# Side-chain swaps in a minibinder against a Streptomyces CAP domain-containing protein

Target sequence: MVNTERARQGCKPVTVNAKLQAAAQAHSDDMAARNYYEHDTPEGVGPGARMTAAGYHWSTWGENIYKSPKDAQTAMDGWMKSPGHRDNILNCAFKEIGVGINMSANGPWWTQDFGAAS

Starting minibinder: LNRKIEVEKETDESFIVSVRWRYEHDAFVQIRPTKKDAKNLEDFIKKFKKRLRENGLSDEEINVAYLKLLKLLN

Predicted structure:
């Protein structure tokens, strides 16, 4: 789904990176467990620090988060209608992606982490 | 500007450019320009602006970031 939209923009496809995947999943799990909706954890740990802690040495990153969509198509449709989220999806400088989903009753919780390595 | 641009010094050789949307708090981007690959200050500034443009910043947004960078260089 992401690469379909990126191709329309003329961007190269992003590939899944396991470290970004781990960081994105952990963030979705944490938001669900502690019931907050922010890029930073309550301790102030931001997306870049989480990606570095997962072993991803970024030169650029972007993060989209979303709460409530029940499936991937609904999440993607909402992101593409939002200028900020769409800009991250369509940023041709990103090379890699990781997606985390938590399906808890207080969610679902979605995290898209995009990156380009150093 | 629809987006808020911040520039911070991370180390003597690297900077963090933060891009946030003013009316959306759930999309966020950072760009980490470094001096390591630059031949001199002029080359670094060229590469700084190029990196921001590649990430979709407008000429106006790049100028805002550039002026903030200048404050950090001195």
């Amino acid at each position: 789904m992401v690469n379909t939209e990126r191709a329309r923009q003329g961007c190269k496809p992003v590939t899944v990176n396991a470290k970004l995947q781990a960081a994105a999943q952990a963030h979705s799990d944490d938001m669900a467990a502690r019931n907050y909706y922010e890029h930073d954890t309550p301790e102030g740990v931001g997306p870049g620090a989480r990606m570095t802690a997962a072993g991803y040495h970024w030169s650029t990153w972007g993060e989209n988060i979303y709460k409530s969509p029940k499936d991937a198509q609904t999440a993607m449709d909402g992101w593409m209608k939002s200028p900020g989220h769409r800009d991250n999806i369509l940023n041709c400088a990103f090379k890699e992606i990781g997606v985390g989903i938590n399906m808890s009753a207080n969610g679902p919780w979605w995290t898209q982490d995009f990156g380009a390595a150093s | 500007l629809n987006r808020k641009i911040e520039v911070e010094k991370e180390t003597d050789e690297s900077f963090i450019v933060s891009v946030r949307w003013r009316y959306e708090h759930d999309a966020f981007v950072q760009i980490r320009p470094t001096k390591k690959d630059a031949k001199n200050l002029e080359d670094f500034i060229k590469k700084f602006k190029k990196r921001l443009r590649e990430n979709g910043l407008s000429d106006e947004e790049i100028n805002v970031a550039y002026l903030k960078l200048l404050k950090l260089l001195n």

All structures and binding outcomes here were predicted by a computer model rather than measured.

## Variant 1: Glu24Ala, Asp26Asn, Ala27Ser

In the starting binder, the first reference, loop residue Glu24 hydrogen-bonded to target Ser82 and Gly84. On strand 3, Asp26 bonded to target Tyr37 and His85, and Ala27 rested against Gly84 and His85. Together, the swaps were predicted to destabilize the complex. Ser27 added bonds to target Gly84 and Asn88, but Ala24 made no lasting contact and Asn26 lost Tyr37, which probably outweighed the gains.

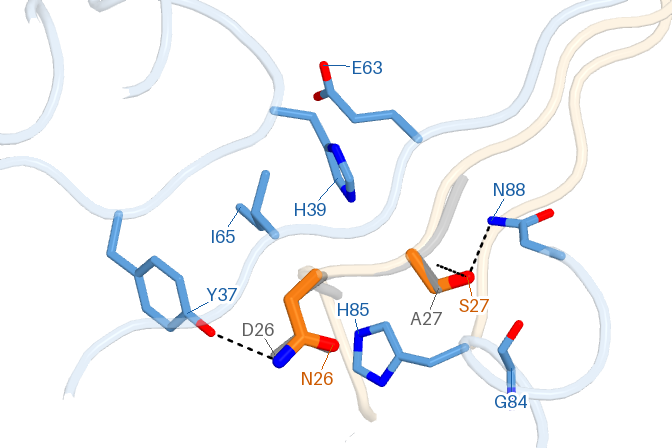
Asp26Asn and Ala27Ser near target Tyr37, His85 and Asn88, with old side chains gray, new ones orange and target residues blue. These views use one predicted model apiece and draw its polar contacts as dashes; the discussion ignores those that don't recur across predictions.

## Variant 2: Val29Thr, Leu70Lys

Val29 on strand 3 grazed target Trp61, Gly62 and Asn88, while Leu70 on helix 2 had no stable target contact. This variant was a better predicted binder and became the reference. Thr29, shaped like valine but bearing a hydroxyl, hydrogen-bonded to target Asn88, as did the binder's Phe28 backbone. These bonds plausibly helped, though Lys70 may also have contributed.

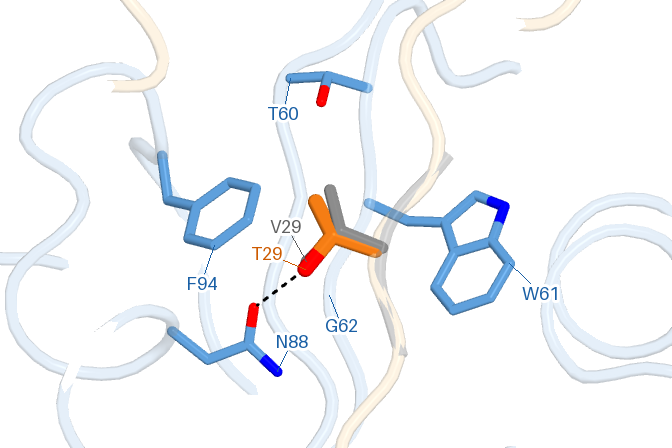
Val29Thr near target Trp61, Gly62 and Asn88.

## Variant 3: Ile16Asp, Asp26Gln, Phe28Trp

Ile16 on strand 2 touched target Trp58, Asp26 bonded to target Tyr37 and His85, and Phe28 on strand 3 nestled against target His39, Pro47 and Trp61. Predicted binding hardly changed, and the reference stayed. Trp28 kept the ring's partners, Asp16 only brushed Trp58, and Gln26 kept its backbone bonds while losing the side-chain ones, which were apparently dispensable here.

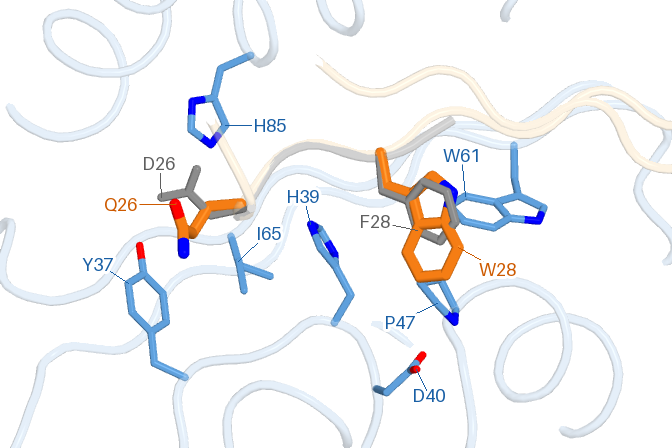
Asp26Gln and Phe28Trp near target Tyr37, His39 and Trp61.

## Variant 4: Ala27Ser, Arg51Lys

Ala27 lay against target Gly84 and His85, and Arg51 on helix 1 bonded to the backbone of target Ser59. The pair of swaps was predicted to stabilize the complex and entered the reference. Ser27 kept alanine's contacts, and Lys51 leaned on Ser59 without the hydrogen bond. These contacts did not explain the gain.

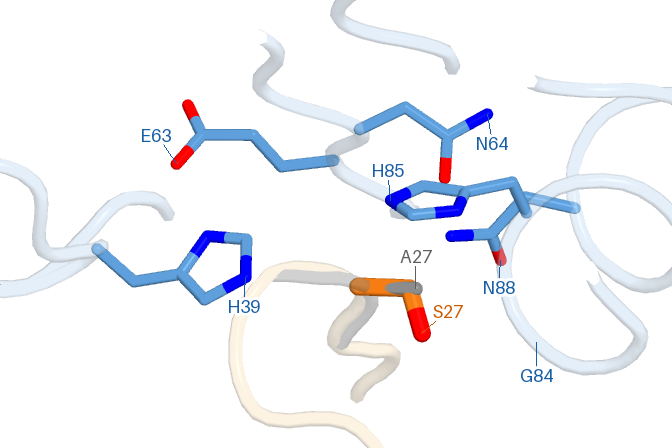
Ala27Ser near target His39, Gly84 and His85.

## Variant 5: Glu24Val, Arg32Gln, Glu54Ala

Glu24 bonded to target Ser82 and Gly84. Loop residue Arg32 lay along target Trp58 and Ser59, bonding to both backbones, and Glu54 on helix 1 skimmed target Asn91 and Ala93. By the model, this variant was less likely to bind. Nonpolar Val24 lost both hydrogen bonds, and the shorter Gln32 lost the bond to Trp58. Either loss could have been responsible.

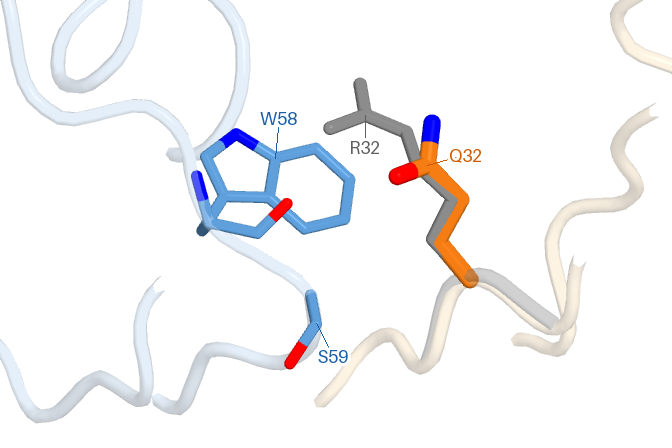
Arg32Gln beside target Trp58 and Ser59.

## Variant 6: Ile16Val, Glu24Gln, Arg32Met

Ile16 and Arg32 both contacted target Trp58, while Glu24 engaged target Ser82 and Gly84. The result was a poorer predicted binder. Gln24 kept its bonds and added one to target His85, but Val16 no longer reached Trp58, and Met32 touched it without bonding. A looser hold on Trp58 seemed the likeliest cause.

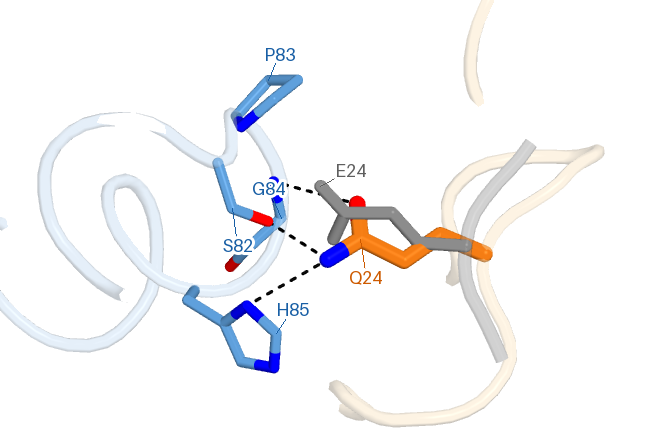
Glu24Gln near target Ser82, Gly84 and His85.

## Variant 7: Asp26Pro, Gln30Val

Asp26 and Gln30, both on strand 3, paired backbone to backbone with target Ile65 and Trp61, respectively, and Gln30's side chain also bonded to Trp61. The swaps were predicted to destabilize the complex severely. Proline has no backbone NH to donate, and the Ile65 pairing vanished, along with the side-chain bonds at both positions. This probably weakened the joint between the binder and target strands.

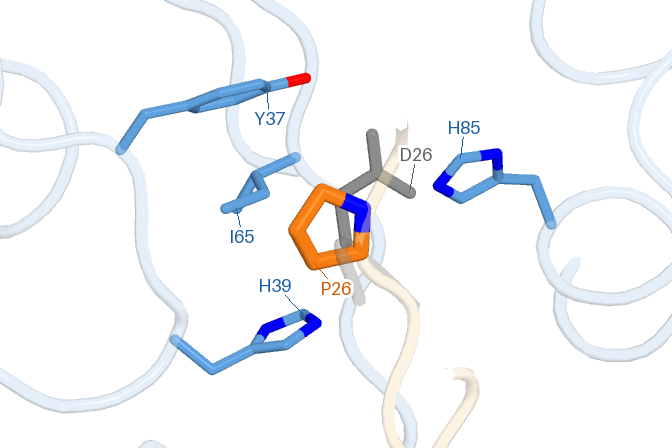
Asp26Pro near target Tyr37, His39, Ile65 and His85.

## Variant 8: His25Lys, Ser27Pro

Loop residue His25 brushed target His39, while Ser27 bonded to it through its backbone and sat against target Gly84 and His85. The model judged this variant less likely to bind. Lys25 found no regular partner, Pro27 made only glancing contacts, and the binder's Glu24 and Asp26 lost hydrogen bonds. Proline may have displaced the whole segment.

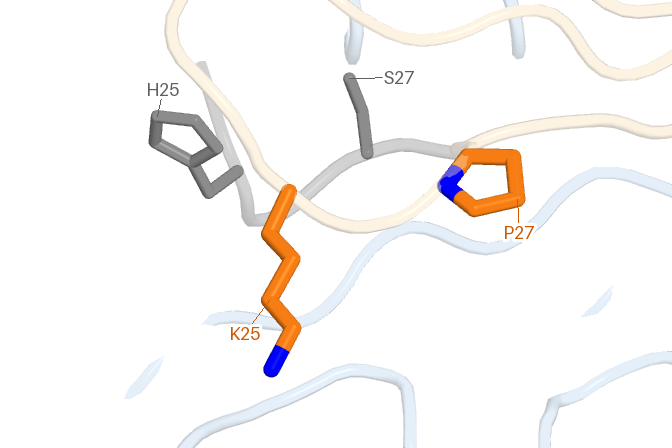
Ser27Pro and His25Lys, with the old binder overlaid on the new pose.

## Variant 9: Phe28Tyr, Thr29Leu

Phe28 rested on target His39, Pro47 and Trp61, and Thr29 bonded to target Asn88. The variant was about as likely to bind, by the model, and was not kept. Tyr28 preserved the ring's contacts, while Leu29 traded the hydrogen bond for hydrophobic contact with target Phe94, perhaps an even exchange.

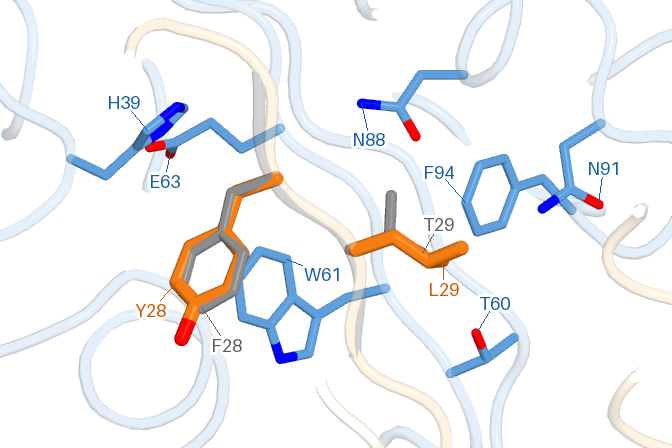
Phe28Tyr and Thr29Leu near target Trp61, Asn88 and Phe94.

## Variant 10: Asp26Phe, Gln30Tyr

Asp26 contacted target Tyr37, His39, Ile65 and His85, and Gln30 lay against target Trp58 and Trp61. Putting aromatic rings at both positions gave a far poorer predicted binder. Neither new residue held any persistent contact, suggesting that the strand could not seat itself with both bulky side chains.

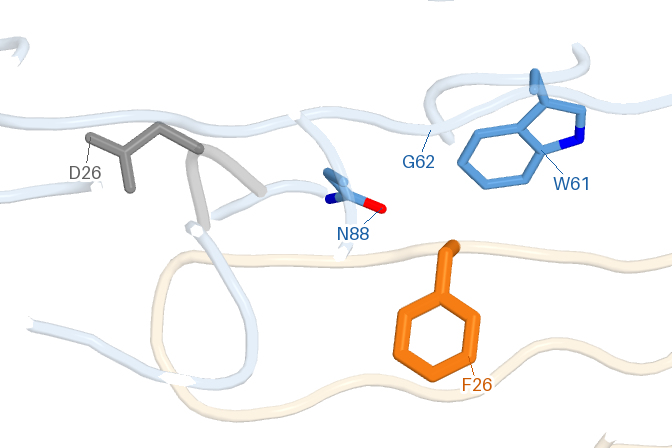
Asp26Phe with target Trp61, Gly62 and Asn88, the old binder overlaid on the new pose.

## Variant 11: Phe28Leu, Glu54Arg

Phe28 touched target His39, Pro47 and Trp61, whereas Glu54 scarcely reached target Asn91 and Ala93. The predicted stability of the complex stayed about level, so the reference stood. Leu28 lost Pro47 but retained the other partners, and Arg54 remained peripheral. An aromatic ring seemed unnecessary at position 28.

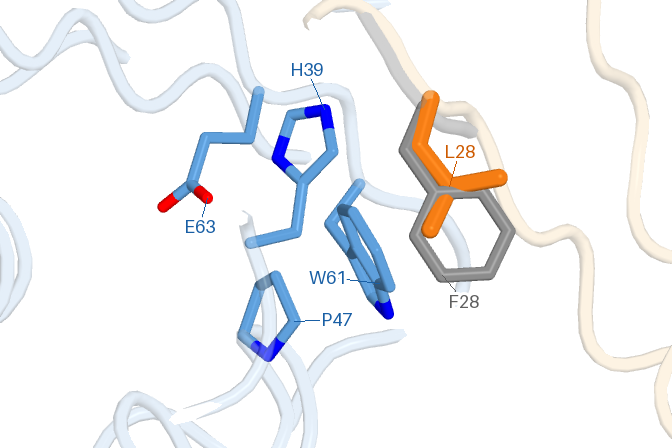
Phe28Leu near target His39, Pro47 and Trp61.

## Variant 12: Glu24Trp, Arg32Val

At opposite ends of strand 3, Glu24 bonded to target Ser82 and Gly84, and Arg32 to target Trp58 and Ser59. This variant was far less likely to bind, by the model. It could not be placed reliably on the target, so its contacts were unknown. Removing both flanking polar side chains may have unmoored the strand.

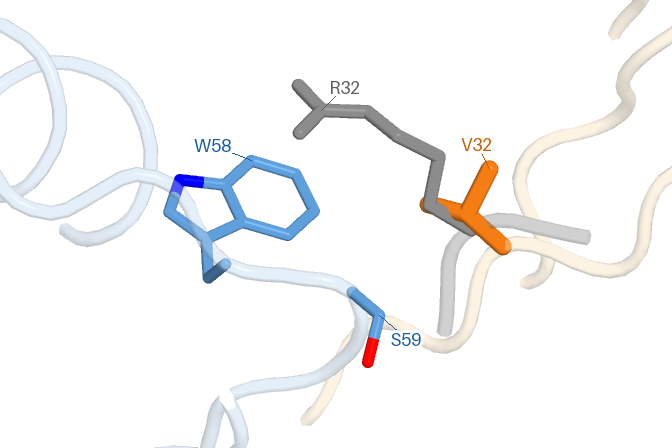
Arg32Val with target Trp58 and Ser59.

## Variant 13: Lys4Ile, Trp21Gln, Phe28Tyr

Lys4 on strand 1 had no lasting target contact, Trp21 on strand 2 covered target Pro83 and Gly84, and Phe28 touched target His39, Pro47 and Trp61. Predicted to stabilize the complex, the three swaps together joined the reference. Ile4 stayed off the interface, Gln21 touched only Gly84, and Tyr28 kept the same partners, leaving no clear reason for the improvement.

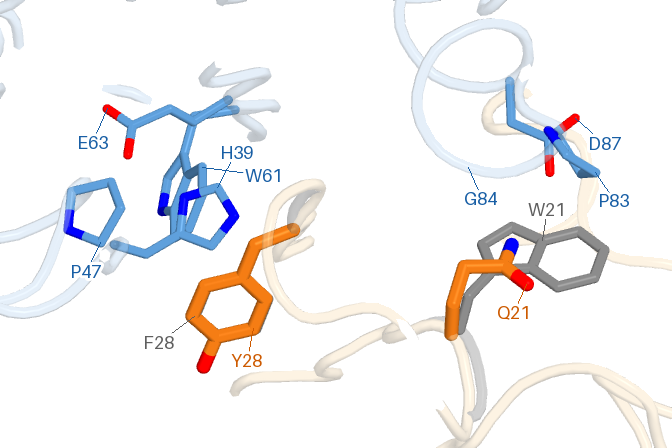
Phe28Tyr and Trp21Gln near target His39, Trp61, Pro83 and Gly84.

## Variant 14: Gln21Asn, Glu24Gln, Ser27Val

Gln21 touched target Gly84, Glu24 bonded to target Ser82, and Ser27 sat against target Gly84 and His85. The variant was a comparable predicted binder and was set aside. Asn21 only grazed Gly84, but Gln24 bonded to Ser82 and Gly84, and Val27 kept serine's contacts. Neither the charge at 24 nor the hydroxyl at 27 appeared essential.

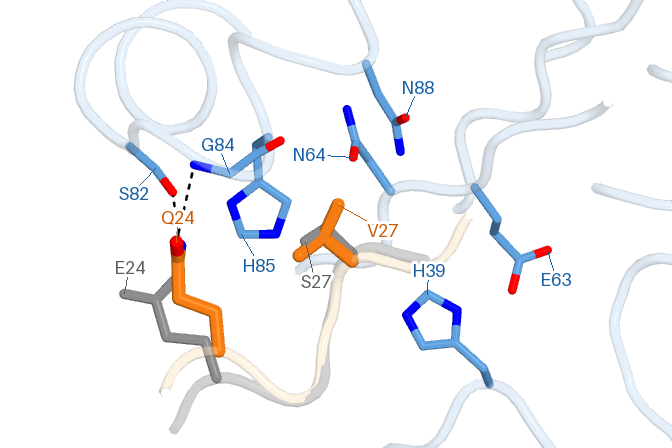
Ser27Val and Glu24Gln near target Ser82, Gly84 and His85.

## Variant 15: Thr11Ser, Tyr28Phe

Thr11 on strand 1 made no sustained target contact, and Tyr28 lay against target His39, Pro47 and Trp61. Predicted binding was essentially unchanged, and the reference remained. Both new residues behaved like the old ones, suggesting that tyrosine's hydroxyl had added little in variant 13.

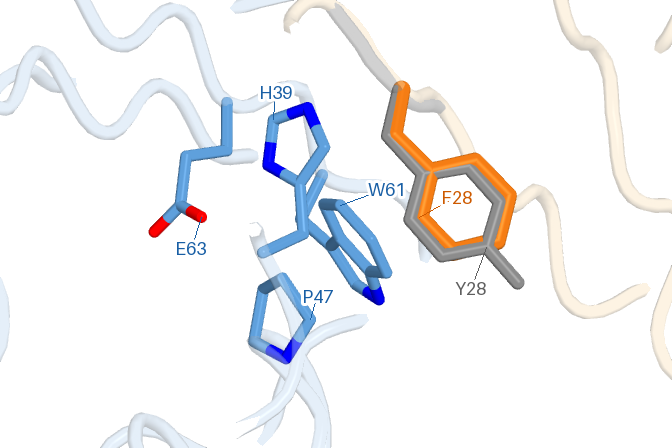
Tyr28Phe near target His39, Pro47 and Trp61.

## Variant 16: Asp26Phe, Asn55Asp

Asp26 hydrogen-bonded to target Tyr37 and His85, and Asn55 on helix 1 to target Thr60 and Asn91. These swaps were predicted to destabilize the complex. Phe26 kept its backbone bonds but lost the side-chain ones, Asp55 lost its side-chain bond to Asn91, and the binder's Glu24 released target Ser82. Since Gln26 had shed the same bonds without evident cost, the ring's bulk or the new charge at 55 was a likelier cause.

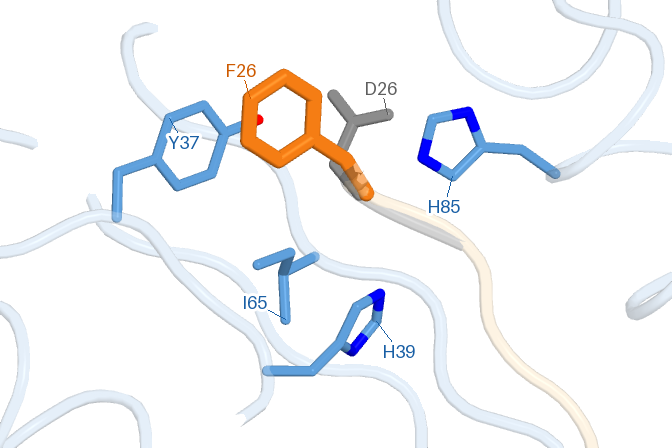
Asp26Phe near target Tyr37, His39, Ile65 and His85.

## The final design and what the target wants

Variant 13 was the best overall and a far better predicted binder than the start, with a confidently modelled interface. It carried Lys4Ile, Trp21Gln, Ala27Ser, Phe28Tyr, Val29Thr, Arg51Lys and Leu70Lys.

Final sequence: LNRIIEVEKETDESFIVSVRQRYEHDSYTQIRPTKKDAKNLEDFIKKFKKKLRENGLSDEEINVAYLKLKKLLN

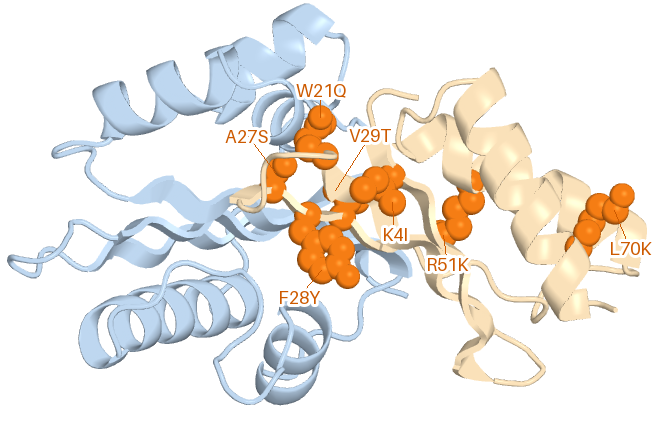
The final complex, with the target pale blue, the binder pale orange and side chains that differ from the start as orange spheres.

The predictions favored a binder strand, positions 26 to 30, whose backbone paired with target Ile65, Glu63 and Trp61. Along it, they favored Asp at 26, with Gln tolerated; a compact residue such as Ser or Val at 27; and an aromatic or leucine at 28, against target His39 and Trp61. Position 29 accepted Thr bonding to target Asn88 or Leu touching target Phe94, and Gln at 30 bonded to target Trp61.

Around the strand, the favored designs had Glu or Gln at 24 bonding to target Ser82, Ile16 and Arg32 holding target Trp58, and Asn55 engaging target Asn91.

Because swaps always came in groups, their individual effects remained inferences. With that caution, the predictions argued against proline in the pairing strand, large rings at 26 and 30, nonpolar residues at 24, and shorter side chains around target Trp58.